# Shaping a nanobody against a Rhodococcus DUF3263 protein

The starting design was a nanobody modelled against the helices and an adjoining loop of a DUF3263 domain-containing protein from Rhodococcus.

Target sequence: MMYSDDDAMLEFAKQWYPYGGGDDSDIFVEFGLPASAYFRRLAKLVEGSRGRRLSPEQIQGIRTVVRFRLARRQTAA

Starting nanobody: QVQLVETGGGLVQPGGSLKLSCAASGSTSSIVSMGWYRQAPGKQRELVATMLSSGYTMSEDSVKGRFTISRDNAKNTVYLQMNSLKPEDTAVYYCNALTSLSRSPEYWGQGTQVTVSS

Structure prediction before any mutation:
């Protein structure tokens, strides 16, 4: 019943993955996290039990964004 | 199933340009993203650029301003325009697709060699 930080992170990802996953500043405002930390946790969430509630399209879109955002060496903007 | 075929690789002098193509066939409506990776000898494969089905593009910082990803939806083809090529861009370039197919979610092309040498 209660929303968790993990649920909020997945809902944010569902909204923003079609547009690159969210700006670094919006992620910080929303979660208090650097983008890299958010995407590292999101990677685990999408592969875990909560990811089973996502459609295949959502899973792969989120995976695409996670791969890119974690591969960037200068994602701190 | 999805099949990816890359073309457009070759030998080019530093400062030159190449345009890579990746034509997708098969269950192309299942494609969620298409993009390009590269692998130089002795190095790990690295992401270069990708395009989501929405049309949104992302490129690695080291190629921004030099490489542009684009697509032709009618041909199920993505392109990588590579300008101002440098010797460090030398690699095998691979097309990659992620799909909504649950049992076979990821597909790779065979790769195309890009060599930047004087």
């Amino acid at each position: 019943m209660m929303y968790s930080d993990d649920d909020a992170m997945l809902e944010f990802a569902k909204q923003w993955y079609p547009y690159g996953g969210g700006d670094d500043s919006d992620i910080f405002v929303e979660f208090g996290l650097p983008a890299s930390a958010y995407f590292r946790r999101l990677a685990k969430l999408v592969e875990g039990s909560r990811g089973r509630r996502l459609s295949p399209e959502q899973i792969q879109g989120i995976r695409t964004v996670v791969r890119f955002r974690l591969a960037r060496r200068q994602t701190a903007a | 199933q999805v099949q990816l075929v890359e073309t457009g690789g070759g030998l080019v002098q530093p400062g030159g340009s190449l345009k890579l193509s990746c034509a997708a066939s098969g269950s192309t409506s299942s494609i969620v993203s298409m993009g390009w990776y590269r692998q130089a000898p002795g190095k790990q494969r690295e992401l270069v650029a990708t395009m989501l089905s929405s049309g949104y593009t992302m490129s690695e910082d080291s190629v921004k301003g030099r490489f542009t990803i684009s697509r032709d939806n009618a041909k199920n083809t993505v392109y990588l325009q590579m300008n101002s090529l440098k010797p460090e861009d030398t690699a095998v370039y691979y097309c990659n697709a992620l799909t909504s197919l649950s049992r076979s979610p990821e597909y790779w092309g065979q790769g195309t060699q890009v060599t930047v040498s004087s």

All structures and binding effects were predicted by computation, not measured in experiments. Numbering runs sequentially along each chain rather than by an antibody scheme, and residues are the nanobody's unless marked as the target's.

In CDR1, V32 lay against target E57 and Q60, and S33 hydrogen-bonded to target T64. In CDR2, L52, S54 and Y56 covered the target's P18–G20 loop, while M58 joined framework L47 against target F68. CDR3 placed L98 and S100 along the target helix, bonded to target Q60 through the backbones of T99 and P105, and paired E106 with target R67.

## Candidate 1: R103->F/P105->S

R103 had no steady partner, and the P105 backbone bonded to target Q60. The pair was predicted to improve binding greatly and became the working design. F103 lay against target S55, P56 and I59, its backbone bonding to target R63, while S105 preserved proline's bond. The ring probably helped by covering exposed nonpolar surface, though neither change was tested alone.

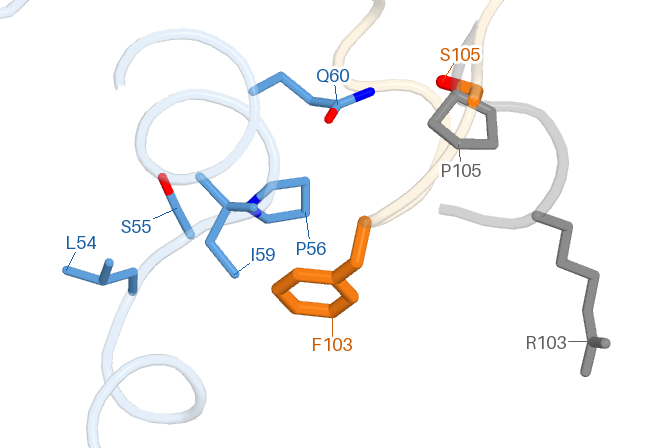
R103->F/P105->S overlaid near target S55, P56, I59 and Q60, with old side chains gray, new ones orange and target residues blue. The close-ups each come from a single predicted structure, whose polar contacts are dashed; the description keeps to bonds found in a majority of the models.

## Candidate 2: Y56->M/L98->V/F103->G/S104->T

Y56 touched target Y19 and G20, L98 spanned target Q60, T64 and R67, F103 covered its patch, and S104 grazed target Q60 and R63. Predicted binding was greatly impaired. The pose shifted: M56 met target Y17 and P18, V98 reached only target Q60, and G103 and T104 lacked steady contacts. Shrinking two CDR3 side chains may have loosened the grip on the helix.

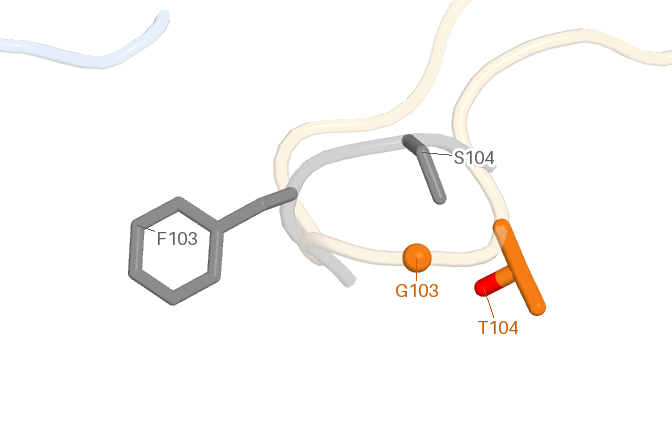
F103->G/S104->T, with the old nanobody laid onto the new pose.

## Candidate 3: L52->T/Y56->F

L52 bridged target P18 and T64, and Y56 rested on target Y19 and G20. These changes were predicted to impair binding severely, and no reliable pose emerged. Threonine may have been too short and polar for the bridge, although losing tyrosine's hydroxyl could also have mattered.

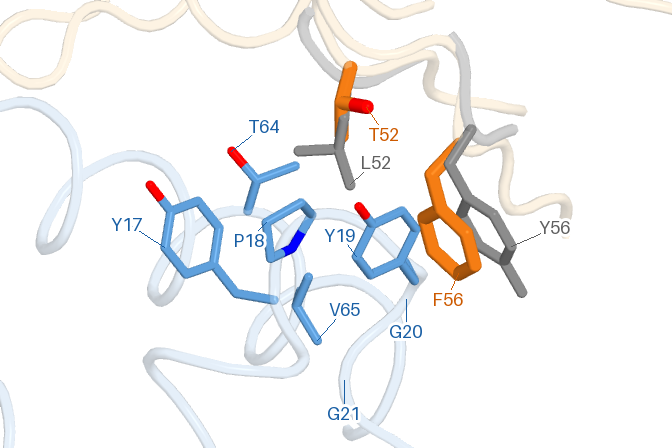
L52->T/Y56->F on the earlier pose, beside target P18, Y19, G20 and T64.

## Candidate 4: S33->V/S102->V

S33 hydrogen-bonded to target T64, whereas S102 only brushed target P56 and Q60. Modelled binding was greatly impaired. V33 still touched target T64, now joined by T50, but could not make the bond. V102 had no steady partner, L98 lost target R67, and S100 lost target P56 and E57. The S33 hydroxyl may have helped align the interface.

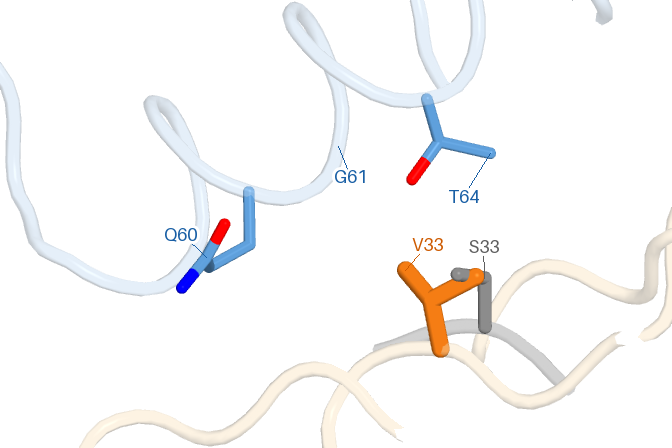
S33->V beside target Q60, G61 and T64.

## Candidate 5: L52->G/F103->L

L52 linked target P18 and T64, while F103 covered target S55, P56 and I59. A large impairment of binding was predicted. The nanobody could not be placed with confidence, plausibly because two separate contacts lost hydrophobic bulk together.

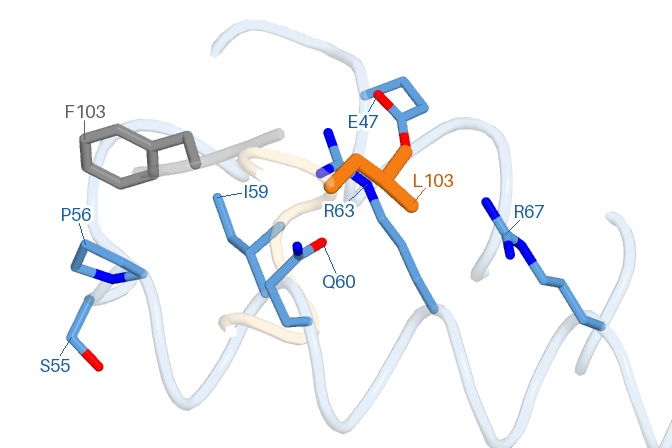
F103->L on the earlier pose, near target S55, P56, I59 and R63.

## Candidate 6: S33->A/F103->G

S33 bonded to target T64, and F103 sat over target P56 and I59. Trimming both was predicted to impair binding greatly. A33 touched target T64 without bonding, G103 had no lasting contact, and S105 bonded to target Q60 through its side chain instead of its backbone. Losing the hydroxyl, the ring or both could explain the result.

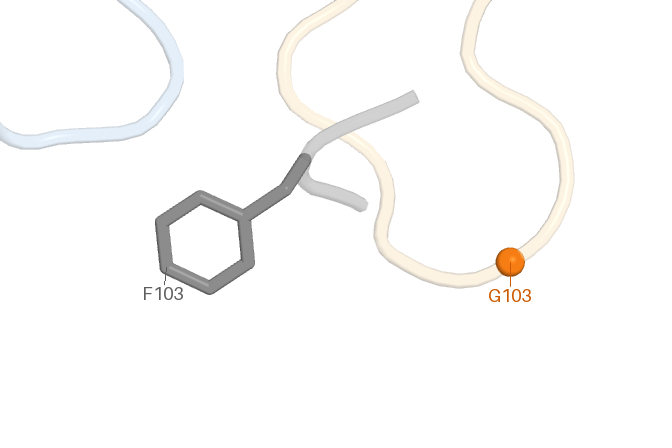
F103->G, with the old nanobody superimposed on the new pose.

## Candidate 7: S102->T/F103->V

S102 skimmed target P56 and Q60, next to F103 on target S55, P56 and I59. Computed binding was heavily impaired. Neither new residue held a steady contact, suggesting that valine, though hydrophobic, lacked the necessary reach.

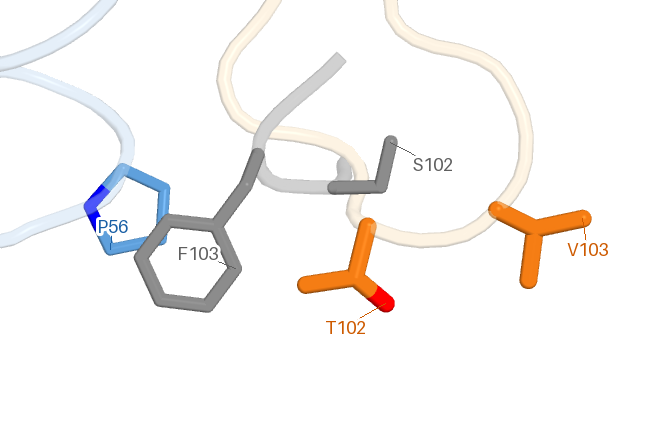
S102->T/F103->V overlaid near target P56.

## Candidate 8: T57->I/S104->T

T57 in CDR2 had no steady partner, and S104 lightly touched target Q60 and R63. This candidate was predicted to improve binding and became the working design. I57 remained out of steady contact and T104 stayed marginal, so the contacts did not explain the gain.

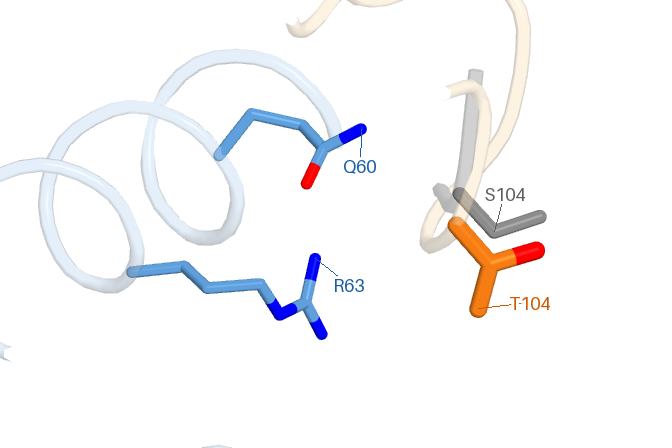
S104->T beside target Q60 and R63.

## Candidate 9: L52->F/S54->E/S100->G/S102->G

L52 touched target P18 and T64, and S54 bonded to the target P18 backbone. S100 met target P56 and E57, with S102 at the fringe. The combination was predicted to impair binding greatly, leaving no dependable pose. Crowding in CDR2 and a floppier CDR3 were both plausible causes.

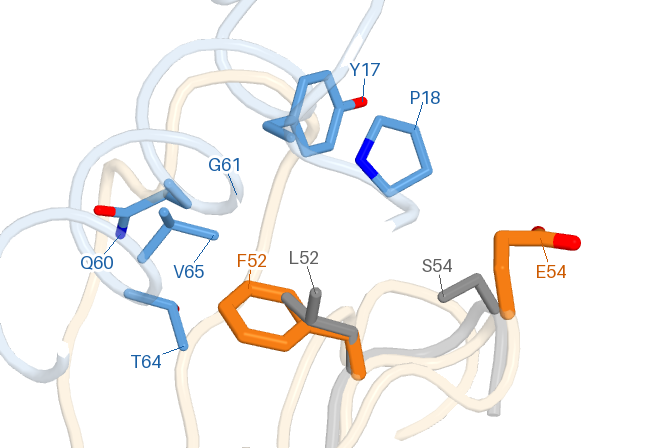
L52->F/S54->E on the earlier pose, near target Y17, P18 and T64.

## Candidate 10: Y56->F/L98->F/T104->S/S105->P

Y56 met target Y19 and G20, and L98 lay across target Q60, R63, T64 and R67. T104 grazed the helix, and the S105 backbone bonded to target Q60. Predicted binding was sharply impaired. F56 kept its partners, but F98 held only target T64 and R67, and S104 none. Both backbone bonds to target Q60 vanished, and F103 left target P56 and I59. The ring at 98 or the proline may have displaced CDR3.

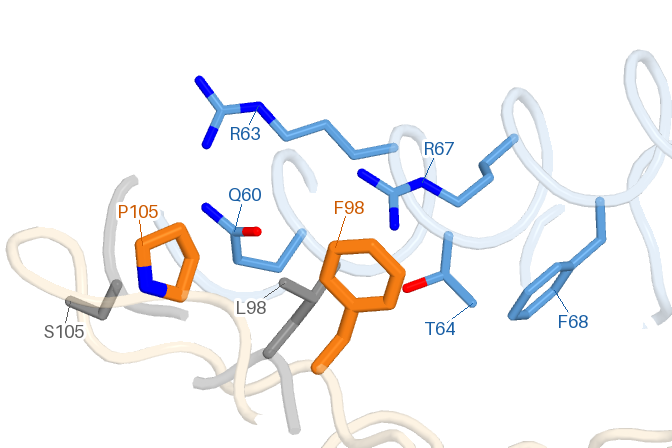
L98->F/S105->P beside target Q60, R63, T64 and R67.

## Candidate 11: Y56->D/S100->G

Y56 covered target Y19 and G20, and S100 met target P56 and E57. The prediction was greatly impaired binding, with no trustworthy placement. Aspartate probably suited the aromatic neighbour poorly, and glycine may have loosened CDR3.

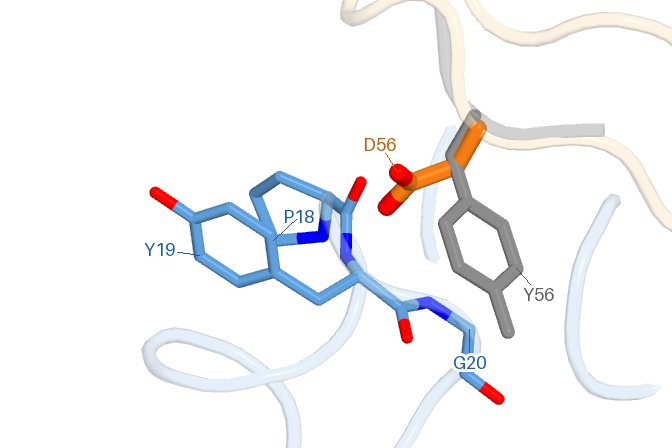
Y56->D on the earlier pose, beside target P18, Y19 and G20.

## Candidate 12: L52->W/F103->R

L52 sat between target P18 and T64, and F103 against target P56 and I59. These changes were predicted to impair binding severely. No convincing pose formed; tryptophan may have overfilled its space, while arginine put a charge where the nonpolar ring had been.

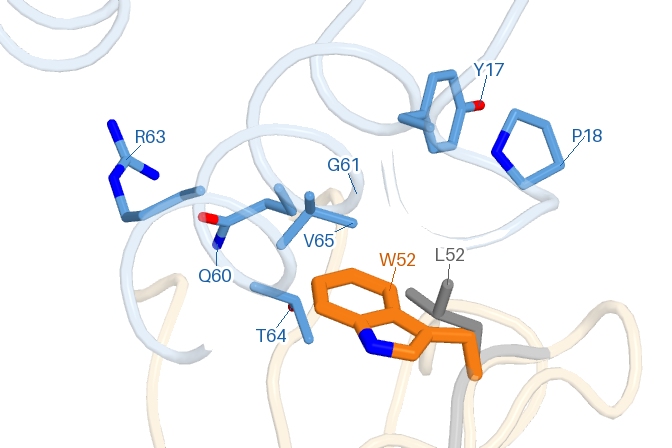
L52->W on the earlier pose, among target Y17, P18, G61 and T64.

## Candidate 13: M58->I/L98->Y/F103->Y/T104->N

M58 touched target V65 and F68, L98 and F103 lay along the target helix, and T104 brushed it. Modelled binding was greatly impaired, and the pose was uncertain. As in candidate 10, a ring at 98 may have fitted badly, but the other changes could equally have contributed.

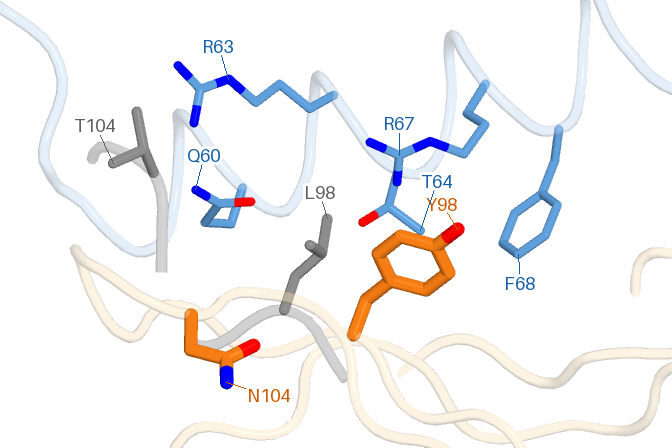
L98->Y/T104->N near target Q60, R63, T64 and R67.

## Candidate 14: S54->N/Y56->L/S100->A/S102->D

S54 bonded to the target P18 backbone, Y56 touched target Y19 and G20, S100 met target P56 and E57, and S102 was peripheral. Together the changes were predicted to improve binding, and all entered the working design.

N54 kept the bond, L56 retained target Y19, A100 kept both partners, and D102 had no steady contact. Elsewhere, T50 gained target T64, L52 gained target Y17 and T104 gained target P56, although F103 lost its backbone bond to target R63. The nanobody may have settled more snugly, but no single change could be credited.

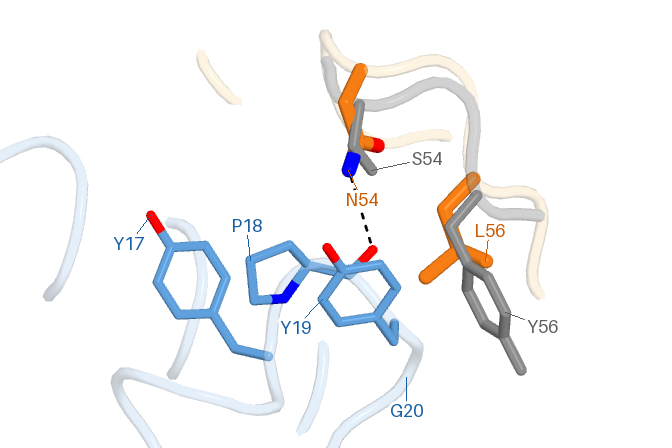
S54->N/Y56->L beside target Y17, P18, Y19 and G20.

## Candidate 15: S33->N/E106->V

S33 bonded to target T64, and E106 formed a salt bridge with target R67. Replacing them was predicted to impair binding greatly, and no reliable pose remained. Valine could not pair with a charge, and asparagine may have been too large for serine's site.

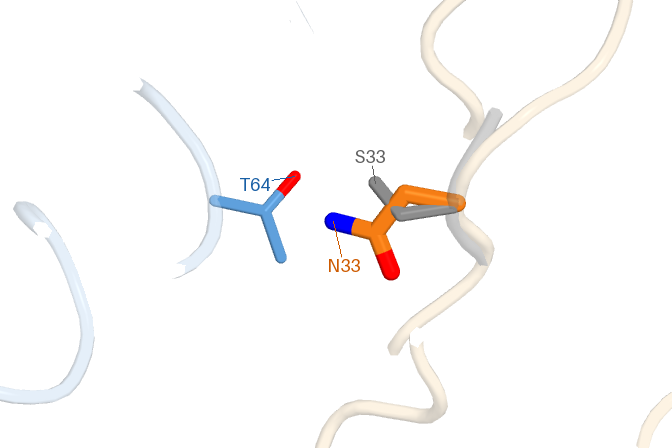
S33->N on the earlier pose, beside target T64.

## Candidate 16: L52->Y/N54->F

L52 touched target Y17, P18 and T64, and N54 bonded to the target P18 backbone. Computed binding was severely impaired. The placement was unresolved, perhaps because two rings crowded the target loop while removing a hydrogen-bonding group.

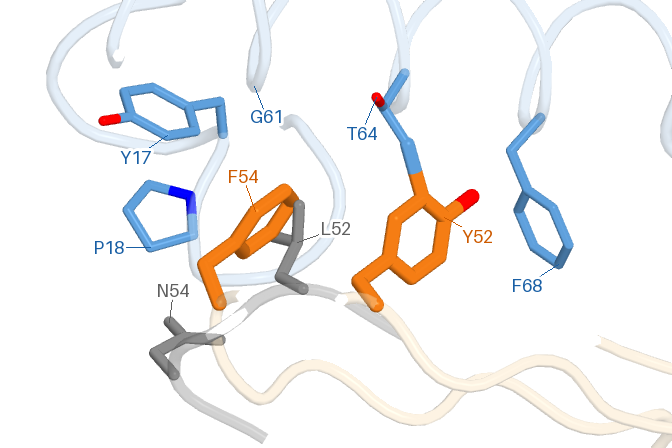
L52->Y/N54->F near target Y17, P18, T64 and F68.

## Candidate 17: V32->T/N54->F

V32 rested on target E57 and Q60, while N54 held the target P18 backbone. A large impairment of binding was predicted, without a dependable pose. Phenylalanine's inability to make the side-chain bond was one likely cause, and added polarity at 32 another.

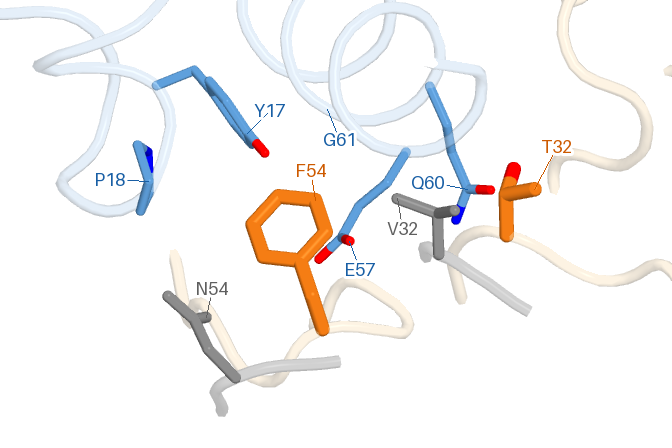
V32->T/N54->F beside target Y17, P18, E57 and Q60.

## Candidate 18: S59->N/N96->D

S59 grazed target F68, and N96 grazed target R67. This pair was predicted to impair binding greatly. No credible pose emerged, an effect that such light contacts did not explain.

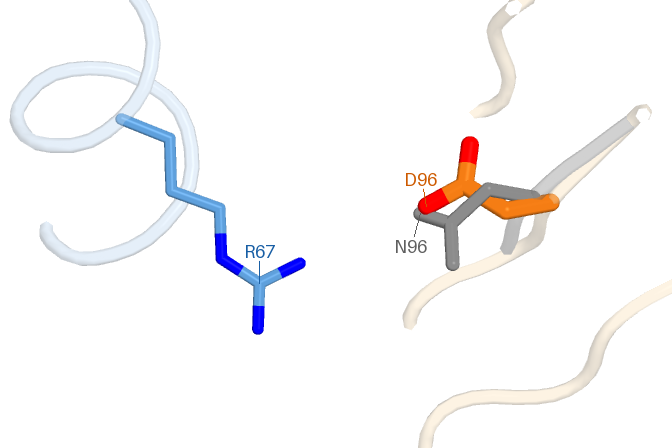
N96->D on the earlier pose, near target R67.

## Candidate 19: V32->N/S59->F

V32 lay against target E57 and Q60, and S59 just reached target F68. Predicted binding was heavily impaired, and the nanobody had no settled placement. Lost nonpolar packing at 32 or extra bulk at 59 may have been responsible.

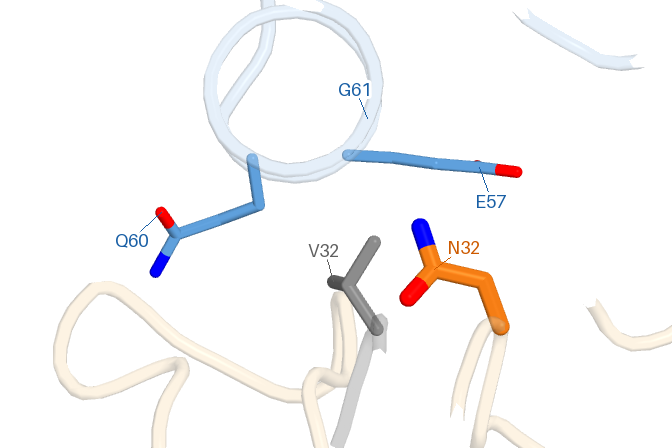
V32->N beside target E57, Q60 and G61.

## The final design and what the target favors

Candidate 14, which also carried the changes from candidates 1 and 8, was best overall. Its interface was confidently modelled, and its predicted binding was greatly improved over the start.

Final nanobody: QVQLVETGGGLVQPGGSLKLSCAASGSTSSIVSMGWYRQAPGKQRELVATMLSNGLIMSEDSVKGRFTISRDNAKNTVYLQMNSLKPEDTAVYYCNALTALDFTSEYWGQGTQVTVSS

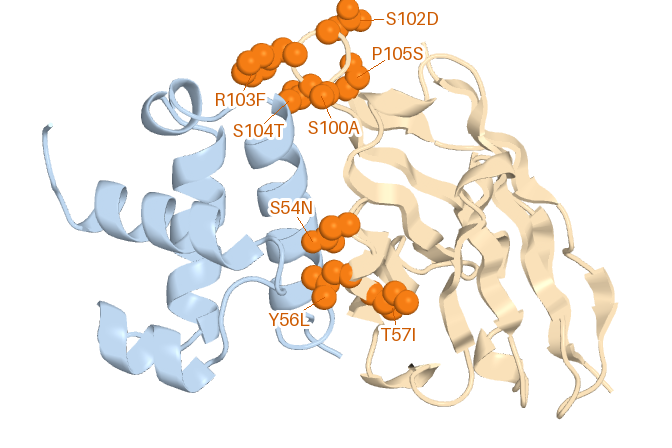
The final complex, with the target pale blue, the nanobody pale orange and side chains that differ from the start as orange spheres.

The predictions favored nonpolar side chains of fitting size: an F103 ring on target P56 and I59, L98 along target Q60, T64 and R67, and L52 bridging target Y17, P18 and T64. Around these, V32 met target E57 and Q60, a small A100 met target P56 and E57, L56 covered target Y19, and L47 and M58 shared target F68.

They also favored keeping the polar links: a small hydroxyl at 33 for target T64, serine or asparagine at 54 for the target P18 backbone, and acidic E106 for target R67. The preferred CDR3 shape let the backbones of T99 and S105 bond to target Q60, and T104 to target R63.

Because changes always came in groups, the cautions for single positions are inferences. The predictions argued against shrinking or replacing F103, making L52 or L98 smaller or aromatic, adding polarity at 32, placing a ring at 54 or an acid at 56, and putting glycine into CDR3 contact positions.